Interviewer: The target is a polyketide cyclase from an Actinomycetota bacterium: MIHVSRTITVPMARDAAFAQVARFGRASEWDPGLVESRQETPGEPGLGTVFPIVAEFRGKRTPMTYEITEWEPTTRMVIEGTGEKAFARDEIIFRDAQGGGCEITYTAALGMKGALKLAEPFLKGTFNHMGDEAVAGLARWLGAGSPAA

The starting nanobody, numbered sequentially along its chain, is: QVQLQESGGGLVQAGGSLRLSCAASGRTFSIYAMGWFRQAPGKEREFVAAITSRDGKTYDADSVKGRFAISRDNAKNTVYLQMNSLKPEDTAVYYCAASLFKLNEKDEDVYDYWGQGTQVTVSS

Here is the predicted structure of the unmutated complex.
């Protein structure tokens, strides 16, 4: 599996940041790698909430189904993605930042299924770039003026 | 990370029983989903049974349903496979595996940690 981990700081209280990120049906608003996203499970997000998502990868649309599998409000969630050819695990950790904001650590594990597993070493650069763009988008969406370095 | 060691394999007559054990060391055992897989000579490795980390729910392959039972003891950091009514077709190397994933427990590709395997041979 390929692991990507990034930390950003946003000008929101921890509980507000957690609640916004949990609305993963809106992920296409901030992650430029996503073409479509929605929440399928009715109600407020929580354990077991399902999000159909379409990613664009190397010019191809790739359906993925995401589900919240671990739920520790307002400090941590895990969202697992399942596709025909790939799987993902996103761990998102929220901490109070100095000055009243929130520090978010986003750790993604991404793997290919079957014979495509042999291609994983050649995809590291692409996944790292996608991770950088996603967290920069998340920072902007949560009210940071420019991506934190 | 977690290290896994299987034990309890051996030779058994058809209709007999065996209990496989898998001892885990390293990180907290209770956060892992645990699975058993097997590989017979000349065949691809196949799913046998899994037990979730979240609620202890179990899944069994159709070929072993009603005969094999997976269980876990988080206090002992151990997962078990009780194998009853053994058939010659159950002859294989049996592997223990662990995953942080809560979904797709039947898919070997989500398992990051593997034991070395233990041989089970069922004679007629």
């Amino acid at each position: 599996m390929i692991h990507v981990s990034r930390t950003i700081t946003v000008p929101m209280a921890r509980d507000a940041a957690f609640a916004q990120v949990a609305r993963f049906g809106r992920a296409s608003e901030w992650d430029p790698g996503l073409v479509e996203s929605r929440q399928e499970t009715p109600g407020e997000p929580g354990l077991g909430t399902v999000f159909p998502i379409v990613a664009e990868f190397r010019g191809k649309r790739t359906p993925m189904t995401y589900e919240i599998t671990e739920w520790e409000p307002t400090t941590r969630m895990v969202i697992e993605g399942t596709g025909e050819k790939a799987f993902a695990r996103d761990e998102i950790i929220f901490r109070d930042a100095q000055g009243g904001g929130c520090e978010i650590t986003y750790t993604a594990a991404l793997g290919m299924k079957g014979a495509l597993k042999l291609a994983e070493p050649f995809l590291k650069g692409t996944f790292n770039h996608m991770g950088d763009e996603a967290v920069a988008g998340l920072a902007r969406w949560l009210g940071a003026g420019s991506p934190a370095a | 990370q977690v290290q896994l060691q299987e034990s309890g394999g051996g030779l058994v007559q058809a209709g007999g029983s065996l209990r496989l054990s898998c001892a885990a060391s390293g990180r907290t055992f209770s956060i892992y989903a645990m699975g058993w897989f097997r590989q017979a000579p000349g065949k691809e490795r196949e799913f046998v049974a899994a037990i979730t980390s979240r609620d202890g729910k179990t899944y069994d392959a159709d070929s072993v349903k009603g005969r094999f039972a997976i269980s876990r003891d988080n206090a002992k950091n151990t997962v078990y496979l009780q194998m009853n009514s053994l058939k010659p077709e159950d002859t294989a190397v049996y592997y223990c595996a662990a995953s942080l994933f809560k979904l797709n427990e039947k898919d070997e590709d989500v398992y990051d940690y593997w034991g070395q395997g233990t041989q089970v041979t069922v004679s007629s």

Designer: Every structure and outcome here is a computed prediction, not a laboratory measurement.

Interviewer: The first step is Phe101→Tyr in the binder's CDR3 loop, where the phenylalanine rests against the target's Met1, Glu80, Phe87, Ala88 and Arg89. What is the expected effect on binding?

Designer: It is likely impaired relative to the start, so Phe101 stays. The variant cannot be placed on the target with confidence, which leaves no contacts to explain the loss.

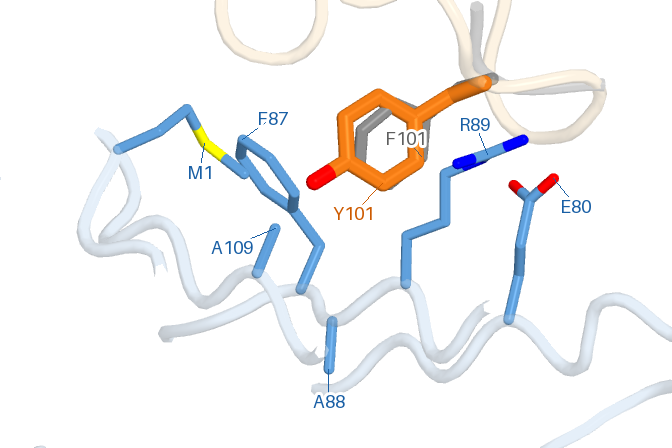
Phe101→Tyr, with the old side chain gray, the new one orange, and target residues including Glu80, Phe87 and Arg89 blue. The close-ups each come from a single predicted structure, whose polar contacts are dashed; some don't hold up in repeat predictions, and the text doesn't count them.

Interviewer: Glu105, also in CDR3, makes no consistent contact with the target. Would Glu105→Leu be preferred over the starting design?

Designer: Yes, it is predicted to bind better, and it is carried forward. The leucine makes no consistent contact either. Elsewhere, binder Asp109 loses its salt bridge to target Lys117, and binder Arg54 comes near the like-charged target Arg76. These changes don't explain the gain.

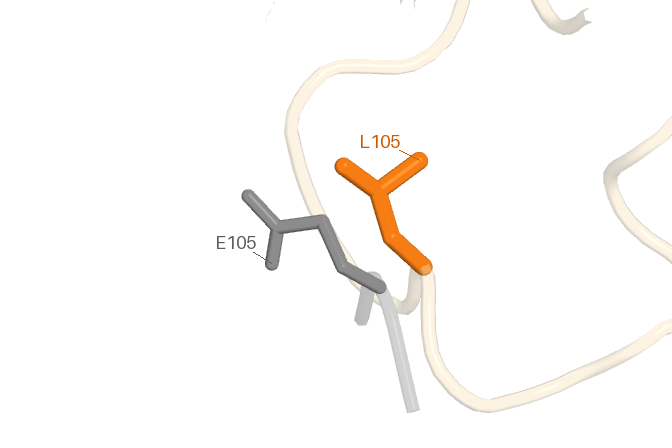
Glu105→Leu, with no target residue near enough to be drawn.

Interviewer: Val110 in CDR3 leans on Phe87, in a target strand. Would Val110→Tyr disrupt binding?

Designer: No, it enhances predicted binding and joins the best design so far. Tyrosine keeps the Phe87 contact and also reaches Lys113 in a target loop. The larger ring probably covers surface that valine cannot, and a lysine's hydrocarbon stem is a good partner for an aromatic face.

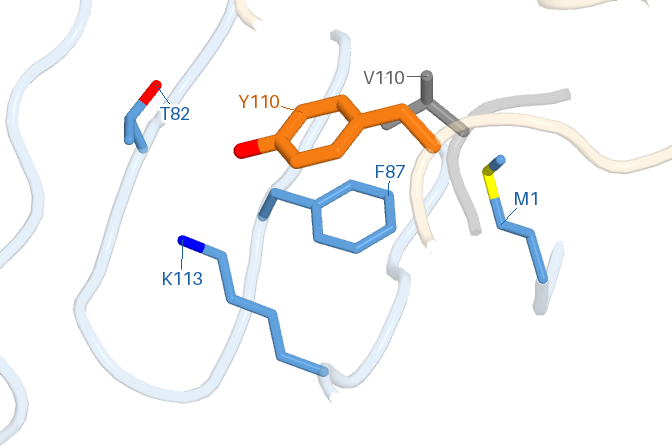
Val110→Tyr beside target Met1, Thr82, Phe87 and Lys113.

Interviewer: In this design, binder Phe101 still sits among target Met1, Glu80, Phe87, Ala88 and Arg89. After Phe101→Tyr here, does the nanobody bind more or less avidly?

Designer: Far less avidly, the prediction suggests, so phenylalanine remains. The tyrosine touches the same residues, so the contacts alone give no reason. One possibility is that the site has little room for an added hydroxyl, or buries it without a hydrogen-bond partner.

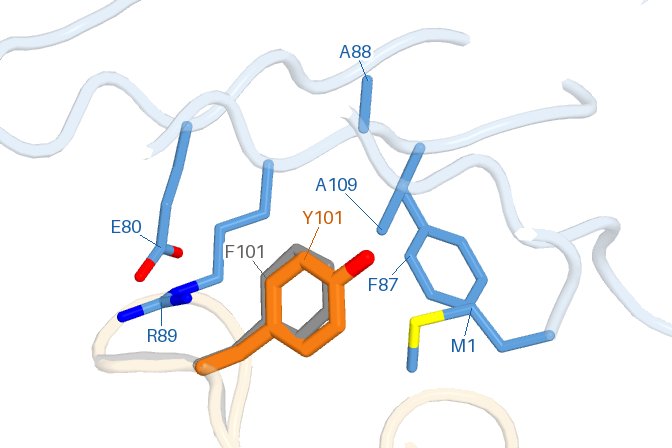
Phe101→Tyr among target Met1, Glu80, Phe87, Ala88, Arg89 and Ala109.

Interviewer: Asp112 in CDR3 touches the target's Met1 and hydrogen-bonds to its backbone. Asp112→Glu: keep or toss?

Designer: Keep; computed binding improves. The glutamate trades Met1 for His3 on a target strand, lying against it and forming a hydrogen bond. The charge is unchanged, so the benefit plausibly comes from the reach of one extra methylene.

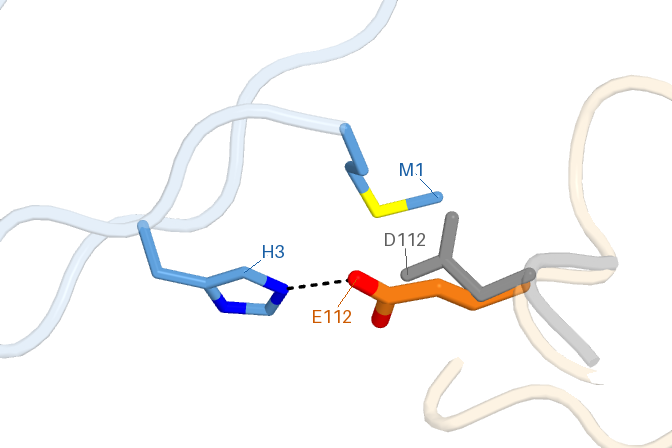
Asp112→Glu near target Met1 and His3.

Interviewer: Next is Phe101→His, replacing the binder ring that contacts target Met1, Glu80, Phe87, Ala88 and Arg89. Would that variant lose its grip?

Designer: Yes, its grip is expected to loosen greatly, and the mutation is dropped. Histidine hydrogen-bonds to Glu80 and still meets Phe87 and Arg89, but loses Met1 and Ala88. Meanwhile, binder Lys102 replaces binder Arg54 in packing against target Glu70 and gains a salt bridge to it. Taken with tyrosine, this suggests that the site favors a wholly nonpolar ring, even over one that adds a hydrogen bond.

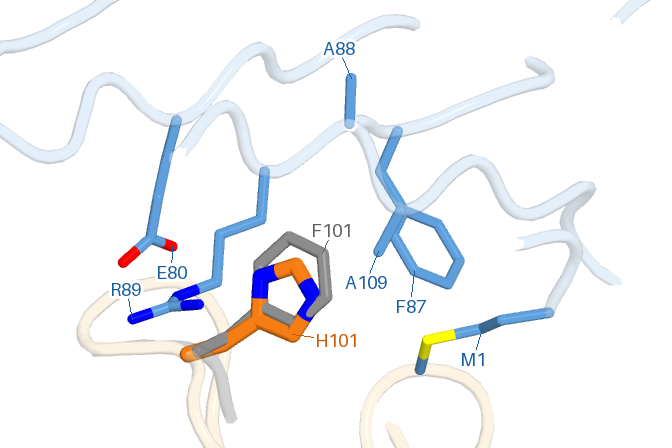
Phe101→His with target residues including Met1, Glu80, Phe87 and Arg89.

Interviewer: Leu103 in CDR3 lies across the target's strand residues Glu67, Thr69 and Glu80, and its backbone hydrogen-bonds to Glu80. How should Leu103→Lys compare with the best design so far?

Designer: Predicted binding is weaker, so leucine stays. Lysine forms a salt bridge with Glu67 and keeps the backbone bond, but no longer packs against Glu80. The hydrogen bond to target Thr82 also passes from binder Asn104 to Tyr110. Despite the acidic neighbors, leucine's fit seems to be worth more than a charge pair.

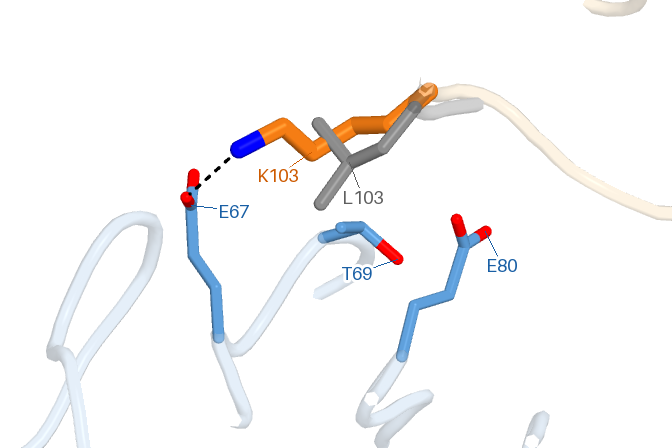
Leu103→Lys against target Glu67, Thr69 and Glu80.

Interviewer: In CDR2, Arg54 rests on target Glu70 and forms salt bridges with Glu70 and Glu72, while sitting near the positive Arg76. Would Arg54→Trp be preferred for engaging the target?

Designer: No, the best design so far binds better in the prediction and is retained. Tryptophan finds no lasting contact, although binder Lys102 picks up a salt bridge to Glu70. Arginine's attraction to the glutamates probably outweighs any repulsion from Arg76.

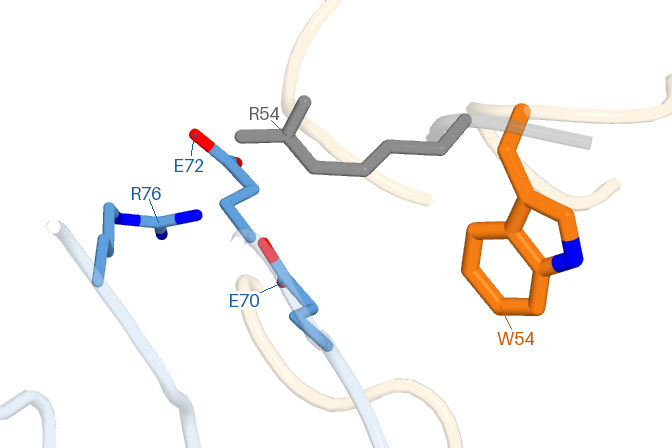
Arg54→Trp with target Glu70, Glu72 and Arg76.

Interviewer: Binder Tyr110 spans target Phe87 and Lys113. Would Tyr110→His disrupt binding?

Designer: Yes, modelled binding suffers, so tyrosine is kept. Histidine holds on to Phe87 but not Lys113. Binder Arg54 also lets go of target Glu70, and binder Asn104 loses its hydrogen bond to target Thr82. Like valine, the smaller ring may be unable to span both partners.

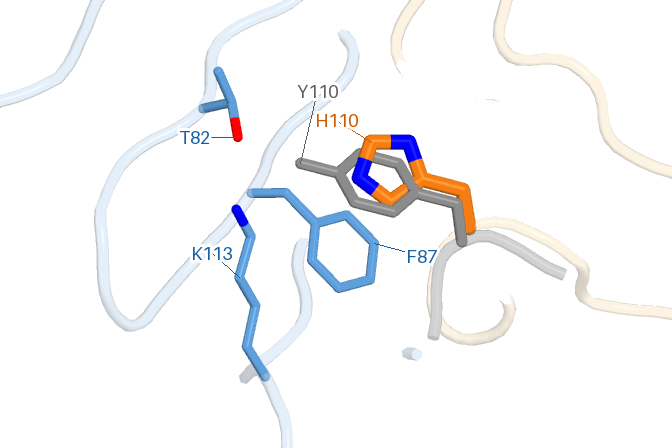
Tyr110→His beside target Thr82, Phe87 and Lys113.

Interviewer: Back to binder Leu103, with its side chain on target Glu67, Thr69 and Glu80 and its backbone bonded to Glu80. Is binding more or less avid after Leu103→Phe?

Designer: It is predicted to be much less avid, and the mutation is discarded. The ring touches Glu67 and Thr69, but both the packing and the backbone bond with Glu80 disappear. Binder Asp109 also loses contact with target Lys113. A bulky, rigid side chain may push the loop away from the target strand.

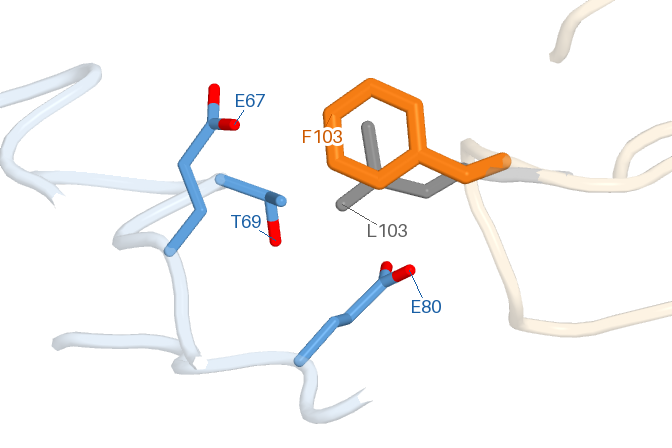
Leu103→Phe with target Glu67, Thr69 and Glu80.

Interviewer: Asp109 in CDR3 contacts target Phe87, Lys113 and Lys117. It hydrogen-bonds to the backbone of Gly114, and its own backbone bonds to Lys117. Asp109→Val: keep or toss?

Designer: Either, as computed binding is about the same; aspartate stays by default. Valine touches Phe87 and Lys117 without those hydrogen bonds, while binder Tyr110 gains one to target Lys113. The lost bonds may contribute little, or the new one may compensate.

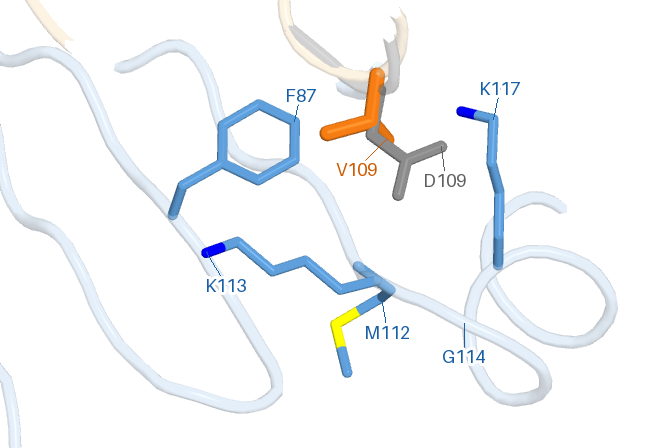
Asp109→Val near target Phe87, Lys113, Gly114 and Lys117.

Interviewer: Asp109→Glu lengthens that same binder residue, which meets target Phe87, Lys113, Gly114 and Lys117. Would the grip loosen?

Designer: No, the expected grip is about the same, and aspartate again remains. Glutamate keeps the Lys113 contact and the Gly114 bond while giving up Phe87 and Lys117. Since valine keeps the opposite subset, none of these contacts appears decisive alone.

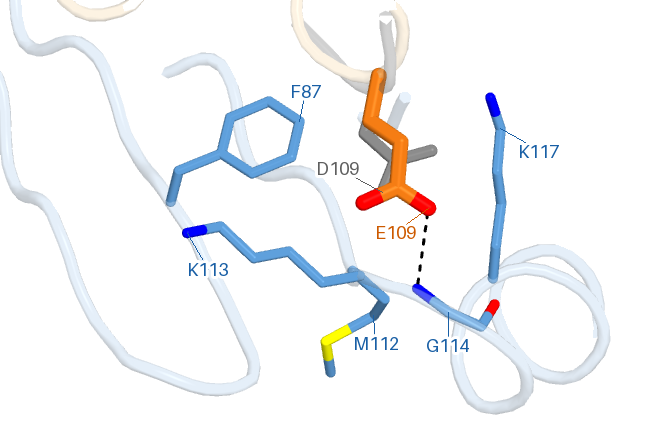
Asp109→Glu near target Phe87, Lys113, Gly114 and Lys117.

Interviewer: Asp107 in CDR3 only grazes target Lys113. What is the expected outcome of Asp107→Tyr?

Designer: Predicted binding is comparable to that of the best design so far, which goes unchanged. The tyrosine settles on nothing in the target, so its extra surface presumably goes unused. Binder Arg54 loses its salt bridge to target Glu72 without evident cost.

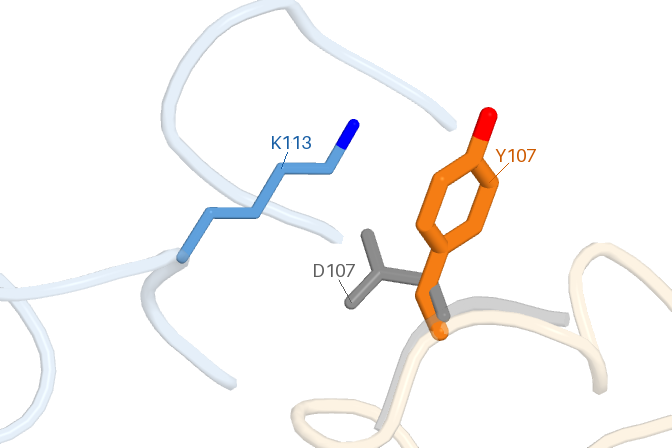
Asp107→Tyr with target Lys113.

Interviewer: Leu103→Trp replaces the binder leucine that covers target Glu67, Thr69 and Glu80 and bonds to Glu80 through its backbone. Would this variant be preferred?

Designer: No, the leucine version is predicted to bind far better and stays. Like phenylalanine, tryptophan keeps Glu67 and Thr69 but loses Glu80 entirely. Binder Arg54 stops packing against target Glu70, and Tyr110 takes over Asn104's bond to target Thr82. Both aromatics lose the backbone bond and cost more than lysine, which keeps it, so bulk here probably disturbs an important backbone contact.

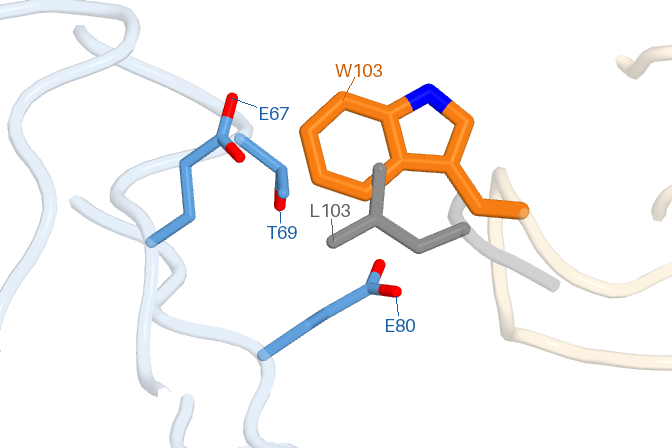
Leu103→Trp against target Glu67, Thr69 and Glu80.

Interviewer: Tyr110→Phe removes the hydroxyl from the binder ring lying on target Phe87 and Lys113. Would that disrupt binding?

Designer: No, modelled binding looks undisturbed, and tyrosine is left in place. Phenylalanine touches both residues, suggesting that the advantage over valine comes from the ring and needs no hydroxyl.

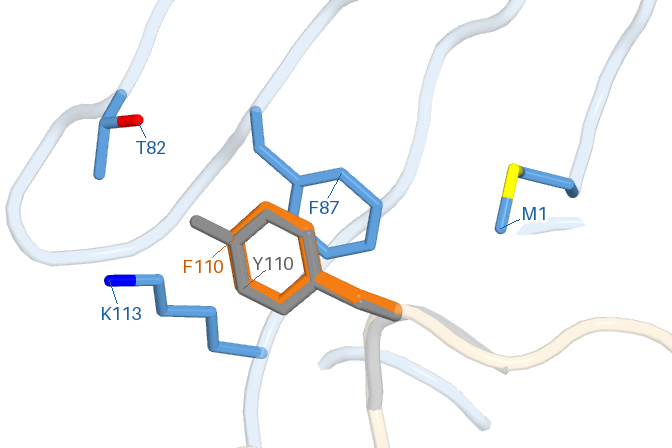
Tyr110→Phe beside target Met1, Thr82, Phe87 and Lys113.

Interviewer: Which design is best overall?

Designer: The one carrying Glu105→Leu, Val110→Tyr and Asp112→Glu. It is predicted to bind far better than the start, with a confidently modelled interface: QVQLQESGGGLVQAGGSLRLSCAASGRTFSIYAMGWFRQAPGKEREFVAAITSRDGKTYDADSVKGRFAISRDNAKNTVYLQMNSLKPEDTAVYYCAASLFKLNLKDEDYYEYWGQGTQVTVSS

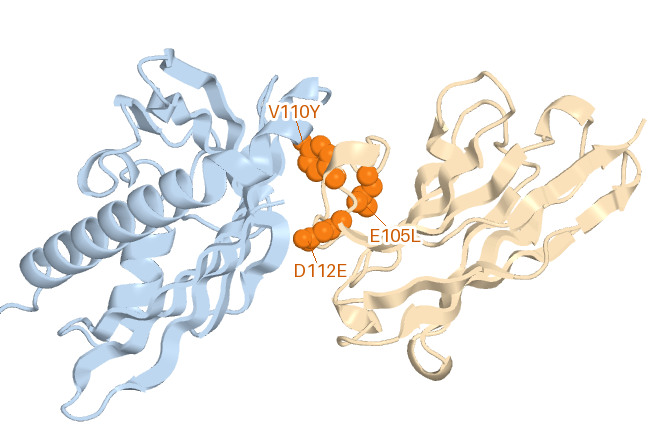
The final complex, with the target pale blue, the binder pale orange, and side chains that differ from the start as orange spheres.

Interviewer: What does this target want from a binder?

Designer: The predictions favor a CDR3 lying closely on the target's strands, with backbone hydrogen bonds from binder Leu100 to target Arg89 and from Lys102 and Leu103 to target Glu80. At its center, they favor nonpolar phenylalanine at 101 and compact leucine at 103. Around these, they favor tyrosine or phenylalanine at 110 to span target Phe87 and Lys113, glutamate at 112 to reach target His3, and arginine at 54 facing target Glu70 and Glu72. Leucine at 105 helps for no visible reason, while 107 and 109 tolerate the mutations tried.

They disfavor polar rings at 101, aromatics or lysine at 103, valine or histidine at 110, and tryptophan at 54. At the center of this modelled interface, a new hydrogen bond or salt bridge does not seem to make up for lost fit.